Fitting a nanobody to a LuxR-related regulator

The chemical problem at this site is that greasy and charged groups lie side by side. Helices and loops present leucines among aspartates, arginines and exposed backbone, so a binder must cover nonpolar surface without stranding the polar groups nearby. The target is a LuxR C-terminal-related transcriptional regulator from Actinomycetes, possibly just one domain of it.

Target sequence: MLDALLSNIRKPPSALLDNLSAQDLQLWTLLATGMETGDIAHRMLVSERTAKRMVAALLHKLGVSNRIAAAALAGRYRLLDDVAEPGRIS

Starting nanobody: EVQLVESGGGLVQAGGSLRLSCAASGSDIIFSNSRWYRQAPGKQRELVASIDIIDRTKYVDSVKGRFTISRDNAENTLYLQMNSLKPEDTAVYYCWDRNFRSGRKDYWGQGTQVTVSS

Backbone model:
Amino acid sequence: MLDALLSNIRKPPSALLDNLSAQDLQLWTLLATGMETGDIAHRMLVSERTAKRMVAALLHKLGVSNRIAAAALAGRYRLLDDVAEPGRIS
Amino acid sequence: EVQLVESGGGLVQAGGSLRLSCAASGSDIIFSNSRWYRQAPGKQRELVASIDIIDRTKYVDSVKGRFTISRDNAENTLYLQMNSLKPEDTAVYYCWDRNFRSGRKDYWGQGTQVTVSS
Repeated sequence: MLDALLSNIRKPPSALLDNLSAQDLQLWTLLATGMETGDIAHRMLVSERTAKRMVAALLHKLGVSNRIAAAALAGRYRLLDDVAEPGRIS
Repeated sequence: EVQLVESGGGLVQAGGSLRLSCAASGSDIIFSNSRWYRQAPGKQRELVASIDIIDRTKYVDSVKGRFTISRDNAENTLYLQMNSLKPEDTAVYYCWDRNFRSGRKDYWGQGTQVTVSS
């Protein structure tokens, strides 16, 4: 029982990142930092209406329903820089 | 294969300036979190500056106001502008990159020497 449940925990798909544009990745990161849509619009030099459309399209691409879920997913992909952890050297 | 090559180091008088470059190949740094580290003789490698995917920057206190990390996505190059250099800044400087299109692996350059004479 427990082994079956653990095997069903979905890992973040690596192909998801491959399908995102540079703009998508930047927008996702902005959402994960908690930036409000008005500030996103200003940052990206678009109207607030356009920013809302871009956010909705990103959530659809990510397969999540809201920005809280998008931020949680960003954590799983470690999009925000963790300067306290040096990278592995192979 | 991702490769990072640092350049722009050298010998400079205290108070002078240098700009370090880290040219990336095999990946686009627009998809990366990037950092500069330095290592002085006999010391541990330490973080100097970082820049994330959305261009937020962080600096160690000893270089704030003197160093600026930046990148040029069209040139695929990370920079460290170093002003008001001090002898304490003498070290080998390394770039570091985590690219989210290249398997989220961390890559290191081979380093460039910076020597600041008093």

Every structure and binding outcome here comes from computation, and none is measured. Residues are numbered sequentially along each chain, without an antibody numbering scheme. Each round edits the reference, meaning the best design so far, which is initially the starting nanobody.

Round 1. The edit is F31→Y in the binder's CDR1, where phenylalanine rests against target A22 and L25. Set beside the reference, the variant is predicted to bind about the same. Tyrosine touches the same two residues, suggesting that the ring does the work and the hydroxyl adds little. The reference stands.

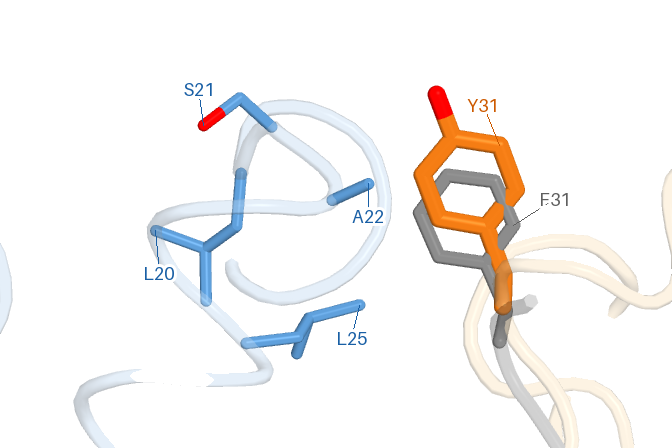
F31→Y near target L20, S21, A22 and L25, with the old side chain gray, the new one orange and target residues blue. Only one of the repeated predictions is pictured each time, with dashes for its possible hydrogen bonds; a bond that most other predictions lack is treated as absent in the text.

Round 2. D55→Y replaces a CDR2 aspartate that has no lasting contact with the target. Bearing this edit, the binder is expected to hold the target with roughly unchanged strength. The ring only grazes target Q26, probably burying too little surface to matter. D55 stays.

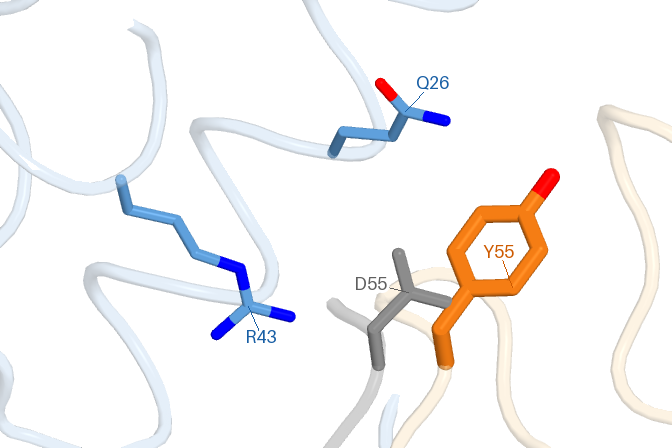
D55→Y near target Q26 and R43.

Round 3. I54→E in CDR2 comes with D106→I in CDR3. I54 lies against target Q26, T29 and L30 and hydrogen-bonds through its backbone to target R43, while D106 makes no steady contact. For predicted binding, the pair is strongly detrimental and is dropped. The variant cannot be placed reliably on the target. Burying a carboxylate beside target L30 is a plausible cause, though neither edit is tested alone.

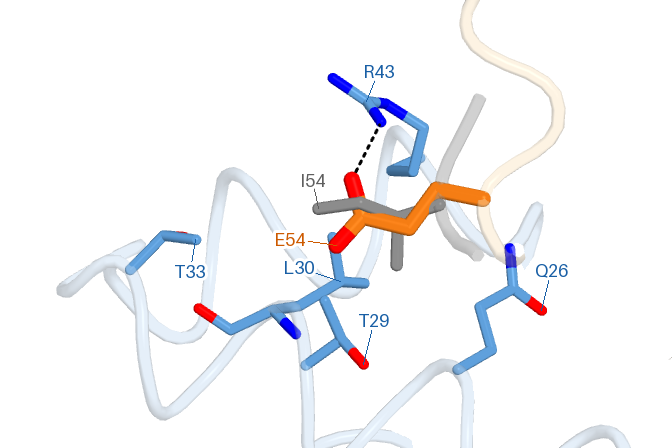
I54→E near target Q26, T29, L30, T33 and R43.

Round 4. F31→W enlarges the ring touching target A22 and L25, and R98→P removes a CDR3 arginine close to the like charge of target R78. The computed verdict is a large impairment, so the reference stands. No dependable bound arrangement emerges. Tryptophan may be too bulky where phenylalanine and tyrosine fit, or proline may distort CDR3.

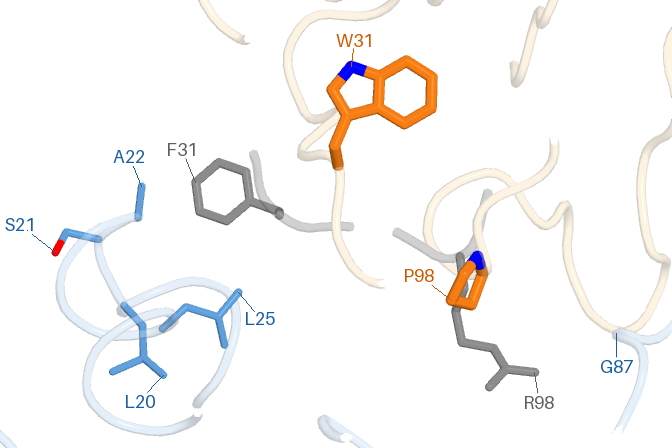
F31→W and R98→P, laid onto the earlier design's pose, with target L20, S21, A22, L25 and G87.

Round 5. I30→E puts a charge in CDR1, where isoleucine touches target A22. Variant and reference are predicted to bind about equally. Glutamate still meets A22, and binder R104 gains contact with target Y77. Position 30 probably sits at the rim, where a carboxylate can stay in water. The edit is not kept.

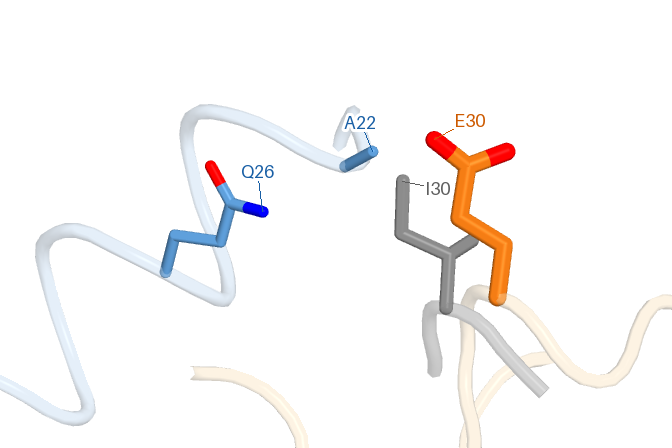
I30→E near target A22 and Q26.

Round 6. I53→T in CDR2 accompanies R101→H in CDR3. I53 leans on target Q26, while R101 touches target D18 and hydrogen-bonds to the backbone of target L17, D18 and L20. With these edits, the binder is modelled as binding less strongly, and both are discarded. Its position on the target becomes uncertain. Threonine offers less nonpolar surface and histidine less reach, but their effects cannot be separated.

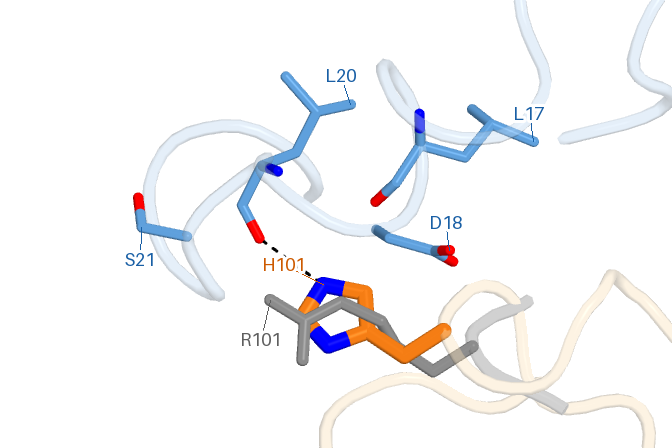
R101→H near target L17, D18, L20 and S21.

Round 7. N33→I replaces a CDR1 asparagine that hydrogen-bonds to the backbone of target L79 and touches target D81. As far as predicted binding goes, the edit is beneficial, and the variant becomes the reference. Isoleucine sits against both residues. Binder S50 now hydrogen-bonds to target D81 and binder K58 to that residue's backbone, while binder R104 meets target Y77. Giving up one hydrogen bond apparently allows a snugger fit along this target loop.

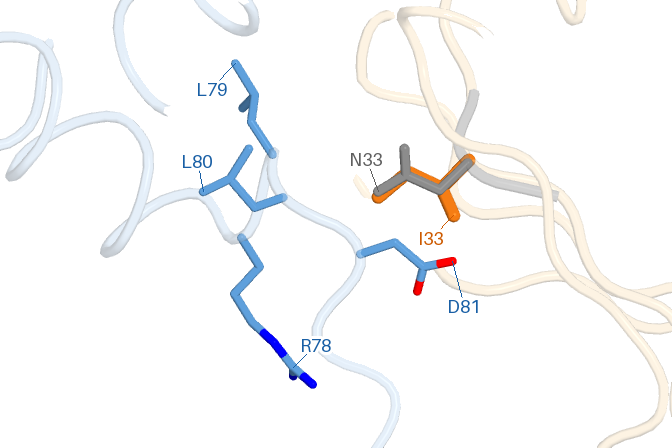
N33→I near target R78, L79, L80 and D81.

Round 8. S50→E alters the CDR2 serine that hydrogen-bonds to target D81. The prediction is a severe impairment, and S50 stays. No trustworthy complex is found. The likely reason is that a small hydrogen-bond donor gives way to a longer, negative side chain facing another carboxylate.

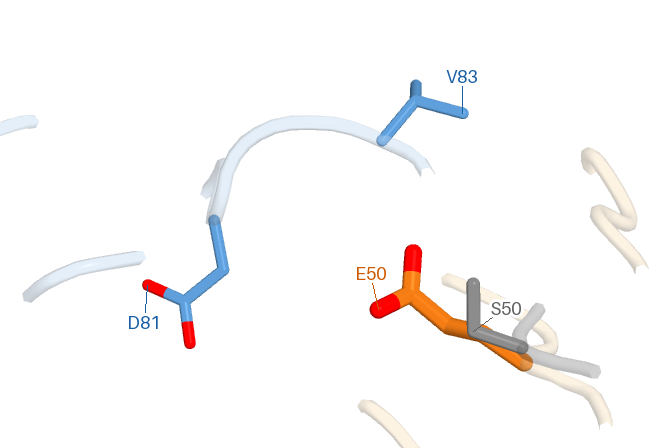
S50→E near target D81 and V83.

Round 9. I33→T changes the CDR1 isoleucine lying against target L79 and D81. Compared with the reference, the variant is predicted to bind more weakly. Threonine keeps only the D81 contact. Binder K58 loses its bond to the D81 backbone, and binder R104 trades contact with target L17 for a hydrogen bond to the backbone of target Y77. Isoleucine outdoes both threonine and asparagine, so nonpolar bulk seems to suit this position. I33 stays.

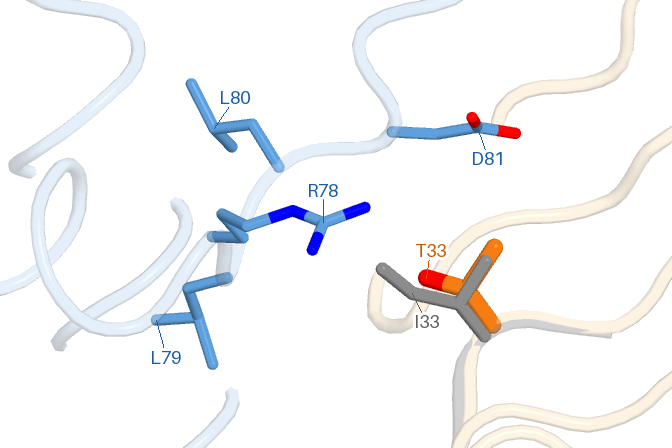
I33→T near target R78, L79, L80 and D81.

Round 10. S102→G and D106→E change two CDR3 residues, neither in steady contact with the target. Bearing both, the binder is expected to bind more strongly, and it becomes the reference. The G102 backbone hydrogen-bonds to target D18, and E106 brushes target R78. Binder I53 gains contact with target L79, while binder R104 leaves target L17. Glycine may free the loop to turn, and glutamate may reach toward the positive charge, but the credit belongs to the pair.

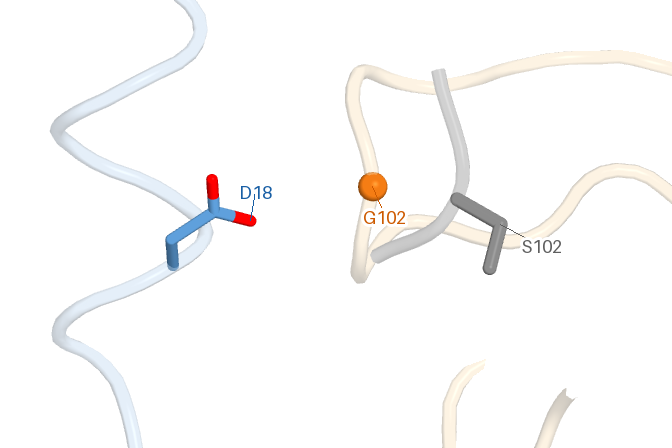
S102→G near target D18.

Round 11. I53→L reshapes a CDR2 side chain that now touches target L25, Q26 and L79. For modelled binding, the edit is beneficial and joins the reference. Leucine retains only the L79 contact, so the contacts do not explain the gain. Moving the branch farther from the backbone may ease the fit.

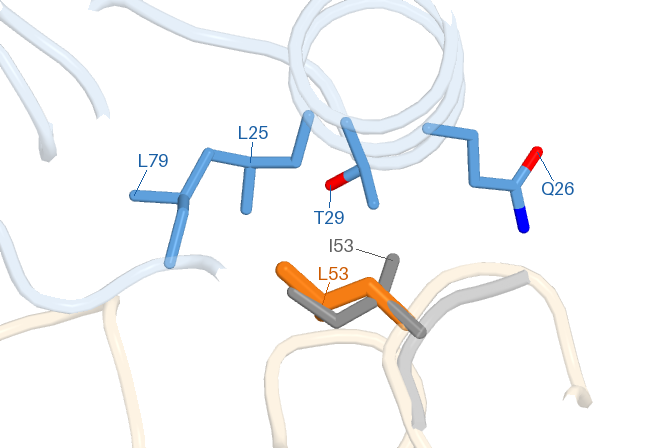
I53→L near target L25, Q26, T29 and L79.

Round 12. R101→I and G102→P alter neighbours in CDR3. R101 touches target D18 and hydrogen-bonds to the backbone of target L20, while the G102 backbone bonds to D18. A large impairment is predicted, and neither edit is kept. Isoleucine settles against target L17, L20 and L25, but proline only skims D18. Proline has no backbone NH and stiffens the loop, and isoleucine's side chain cannot hydrogen-bond, so either could outweigh the added nonpolar contact.

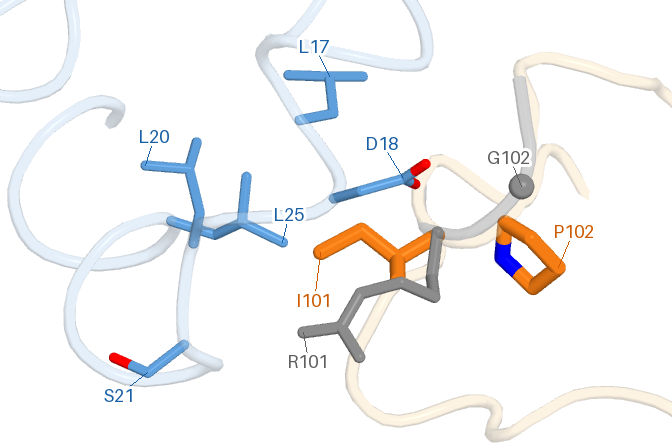
R101→I and G102→P near target L17, D18, L20, S21 and L25.

Round 13. I30→A and F31→Y change two CDR1 residues that touch target A22, with F31 also reaching target L25. The variant is predicted to bind much as the reference does. Alanine hardly reaches A22, while tyrosine keeps the ring's contacts and adds target S21. Binder L53 gains target L25, and binder R101 no longer rests against target D18. These shifts seem minor or offsetting, and the reference stands.

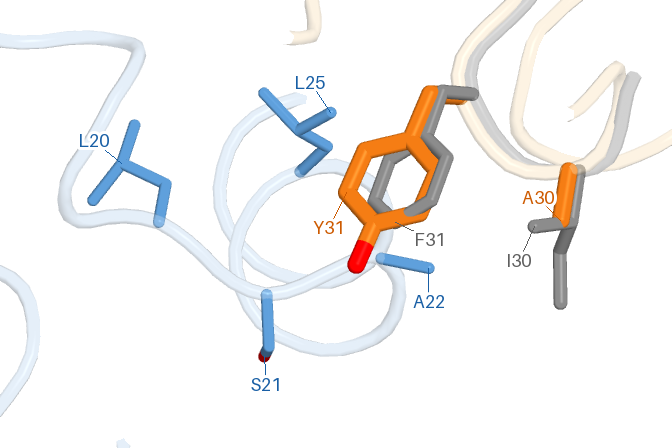
I30→A and F31→Y near target L20, S21, A22 and L25.

Round 14. I30→A is paired with R101→K. I30 touches target A22, and R101 meets target D18 and the backbone of target L20. With both edits, computed binding is about unchanged, and neither is adopted. Alanine grazes A22, and lysine finds no steady partner. Binder L53 gains target L25, and binder R104 bonds to the backbone of target Y77. The contacts of R101 therefore look dispensable here, though these gains may compensate.

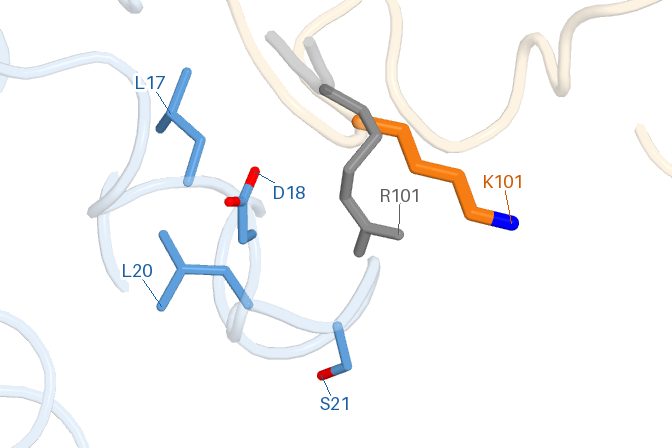
R101→K near target L17, D18, L20 and S21.

Round 15. F31→Y is made alone on the current reference, where phenylalanine still touches target A22 and L25. In the prediction, the edit is essentially neutral. Tyrosine adds target S21, while binder R101 loses its close contact with target D18. Either ring seems adequate, and F31 stays.

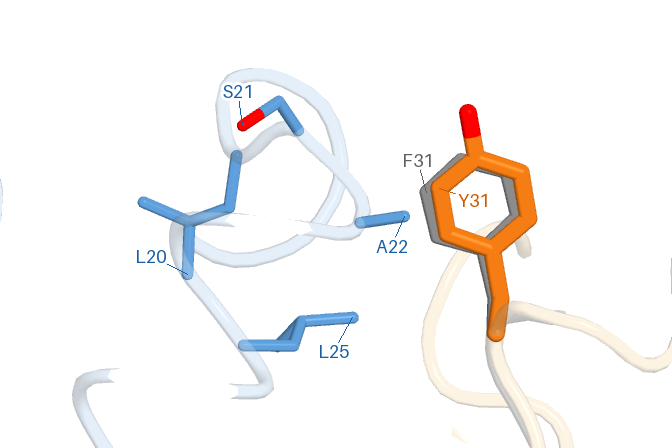
F31→Y near target L20, S21, A22 and L25.

Round 16. K58→W in CDR2 comes with R98→Q in CDR3. K58 hydrogen-bonds to the backbone of target D81 and V83. R98, despite the like charge, lies against target R78 and bonds to its backbone. The computed result is a large impairment, and the reference stands. Tryptophan rests on target V83 and A84, while glutamine makes no lasting contact. The salt bridge from binder R35 to target D82 and the bond from binder G102 to target D18 also disappear. Losing this polar network probably costs more than the ring returns, though neither edit can be blamed alone.

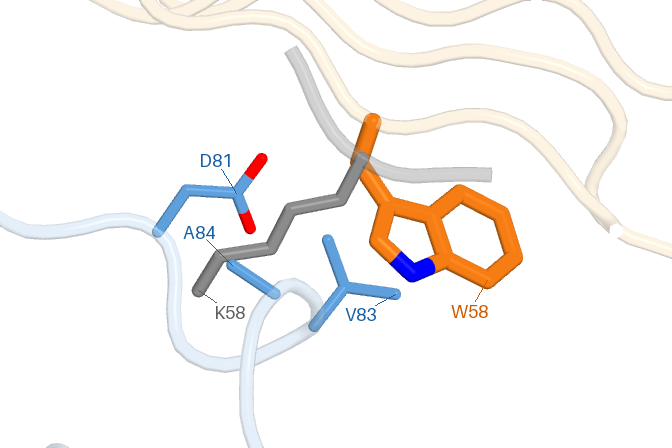
K58→W near target D81, V83 and A84.

The best design is the reference from round 11. It carries N33→I, I53→L, S102→G and D106→E, and is predicted to bind far better than the start, with a confidently modelled interface.

Final nanobody: EVQLVESGGGLVQAGGSLRLSCAASGSDIIFSISRWYRQAPGKQRELVASIDLIDRTKYVDSVKGRFTISRDNAENTLYLQMNSLKPEDTAVYYCWDRNFRGGRKEYWGQGTQVTVSS

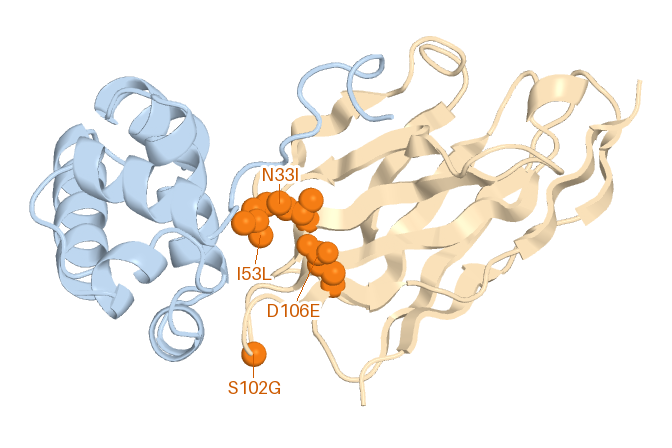
The whole final complex, with the target pale blue, the binder pale orange and side chains that differ from the start as orange spheres.

What does this target want? The predictions favor nonpolar side chains beside its leucines: binder F100 against target L17, L25 and L79, L53 against L79, I54 against T29 and L30, and phenylalanine or tyrosine at binder position 31 against A22 and L25. Binder position 33, beside target D81, also does best with isoleucine. F100 is never edited, so its role is inferred from contacts.

Around the target's acidic loop, the favored design supplies hydrogen-bond donors and positive charge. Binder R35 pairs with D81 and D82, small S50 bonds to D81, and K58 binds the loop's backbone. In CDR3, the predictions favor G102, which bonds to target D18, together with E106, and the design retains R98 against target R78. Binder positions 30 and 55 appear tolerant, and lysine can stand in at 101, at least alongside A30.

The clearest things to avoid are glutamate at binder position 50 and the polar residues tried at 33. Charge at 54, proline in CDR3 and replacement of K58 or R98 also call for caution, although those predicted losses all come from paired edits.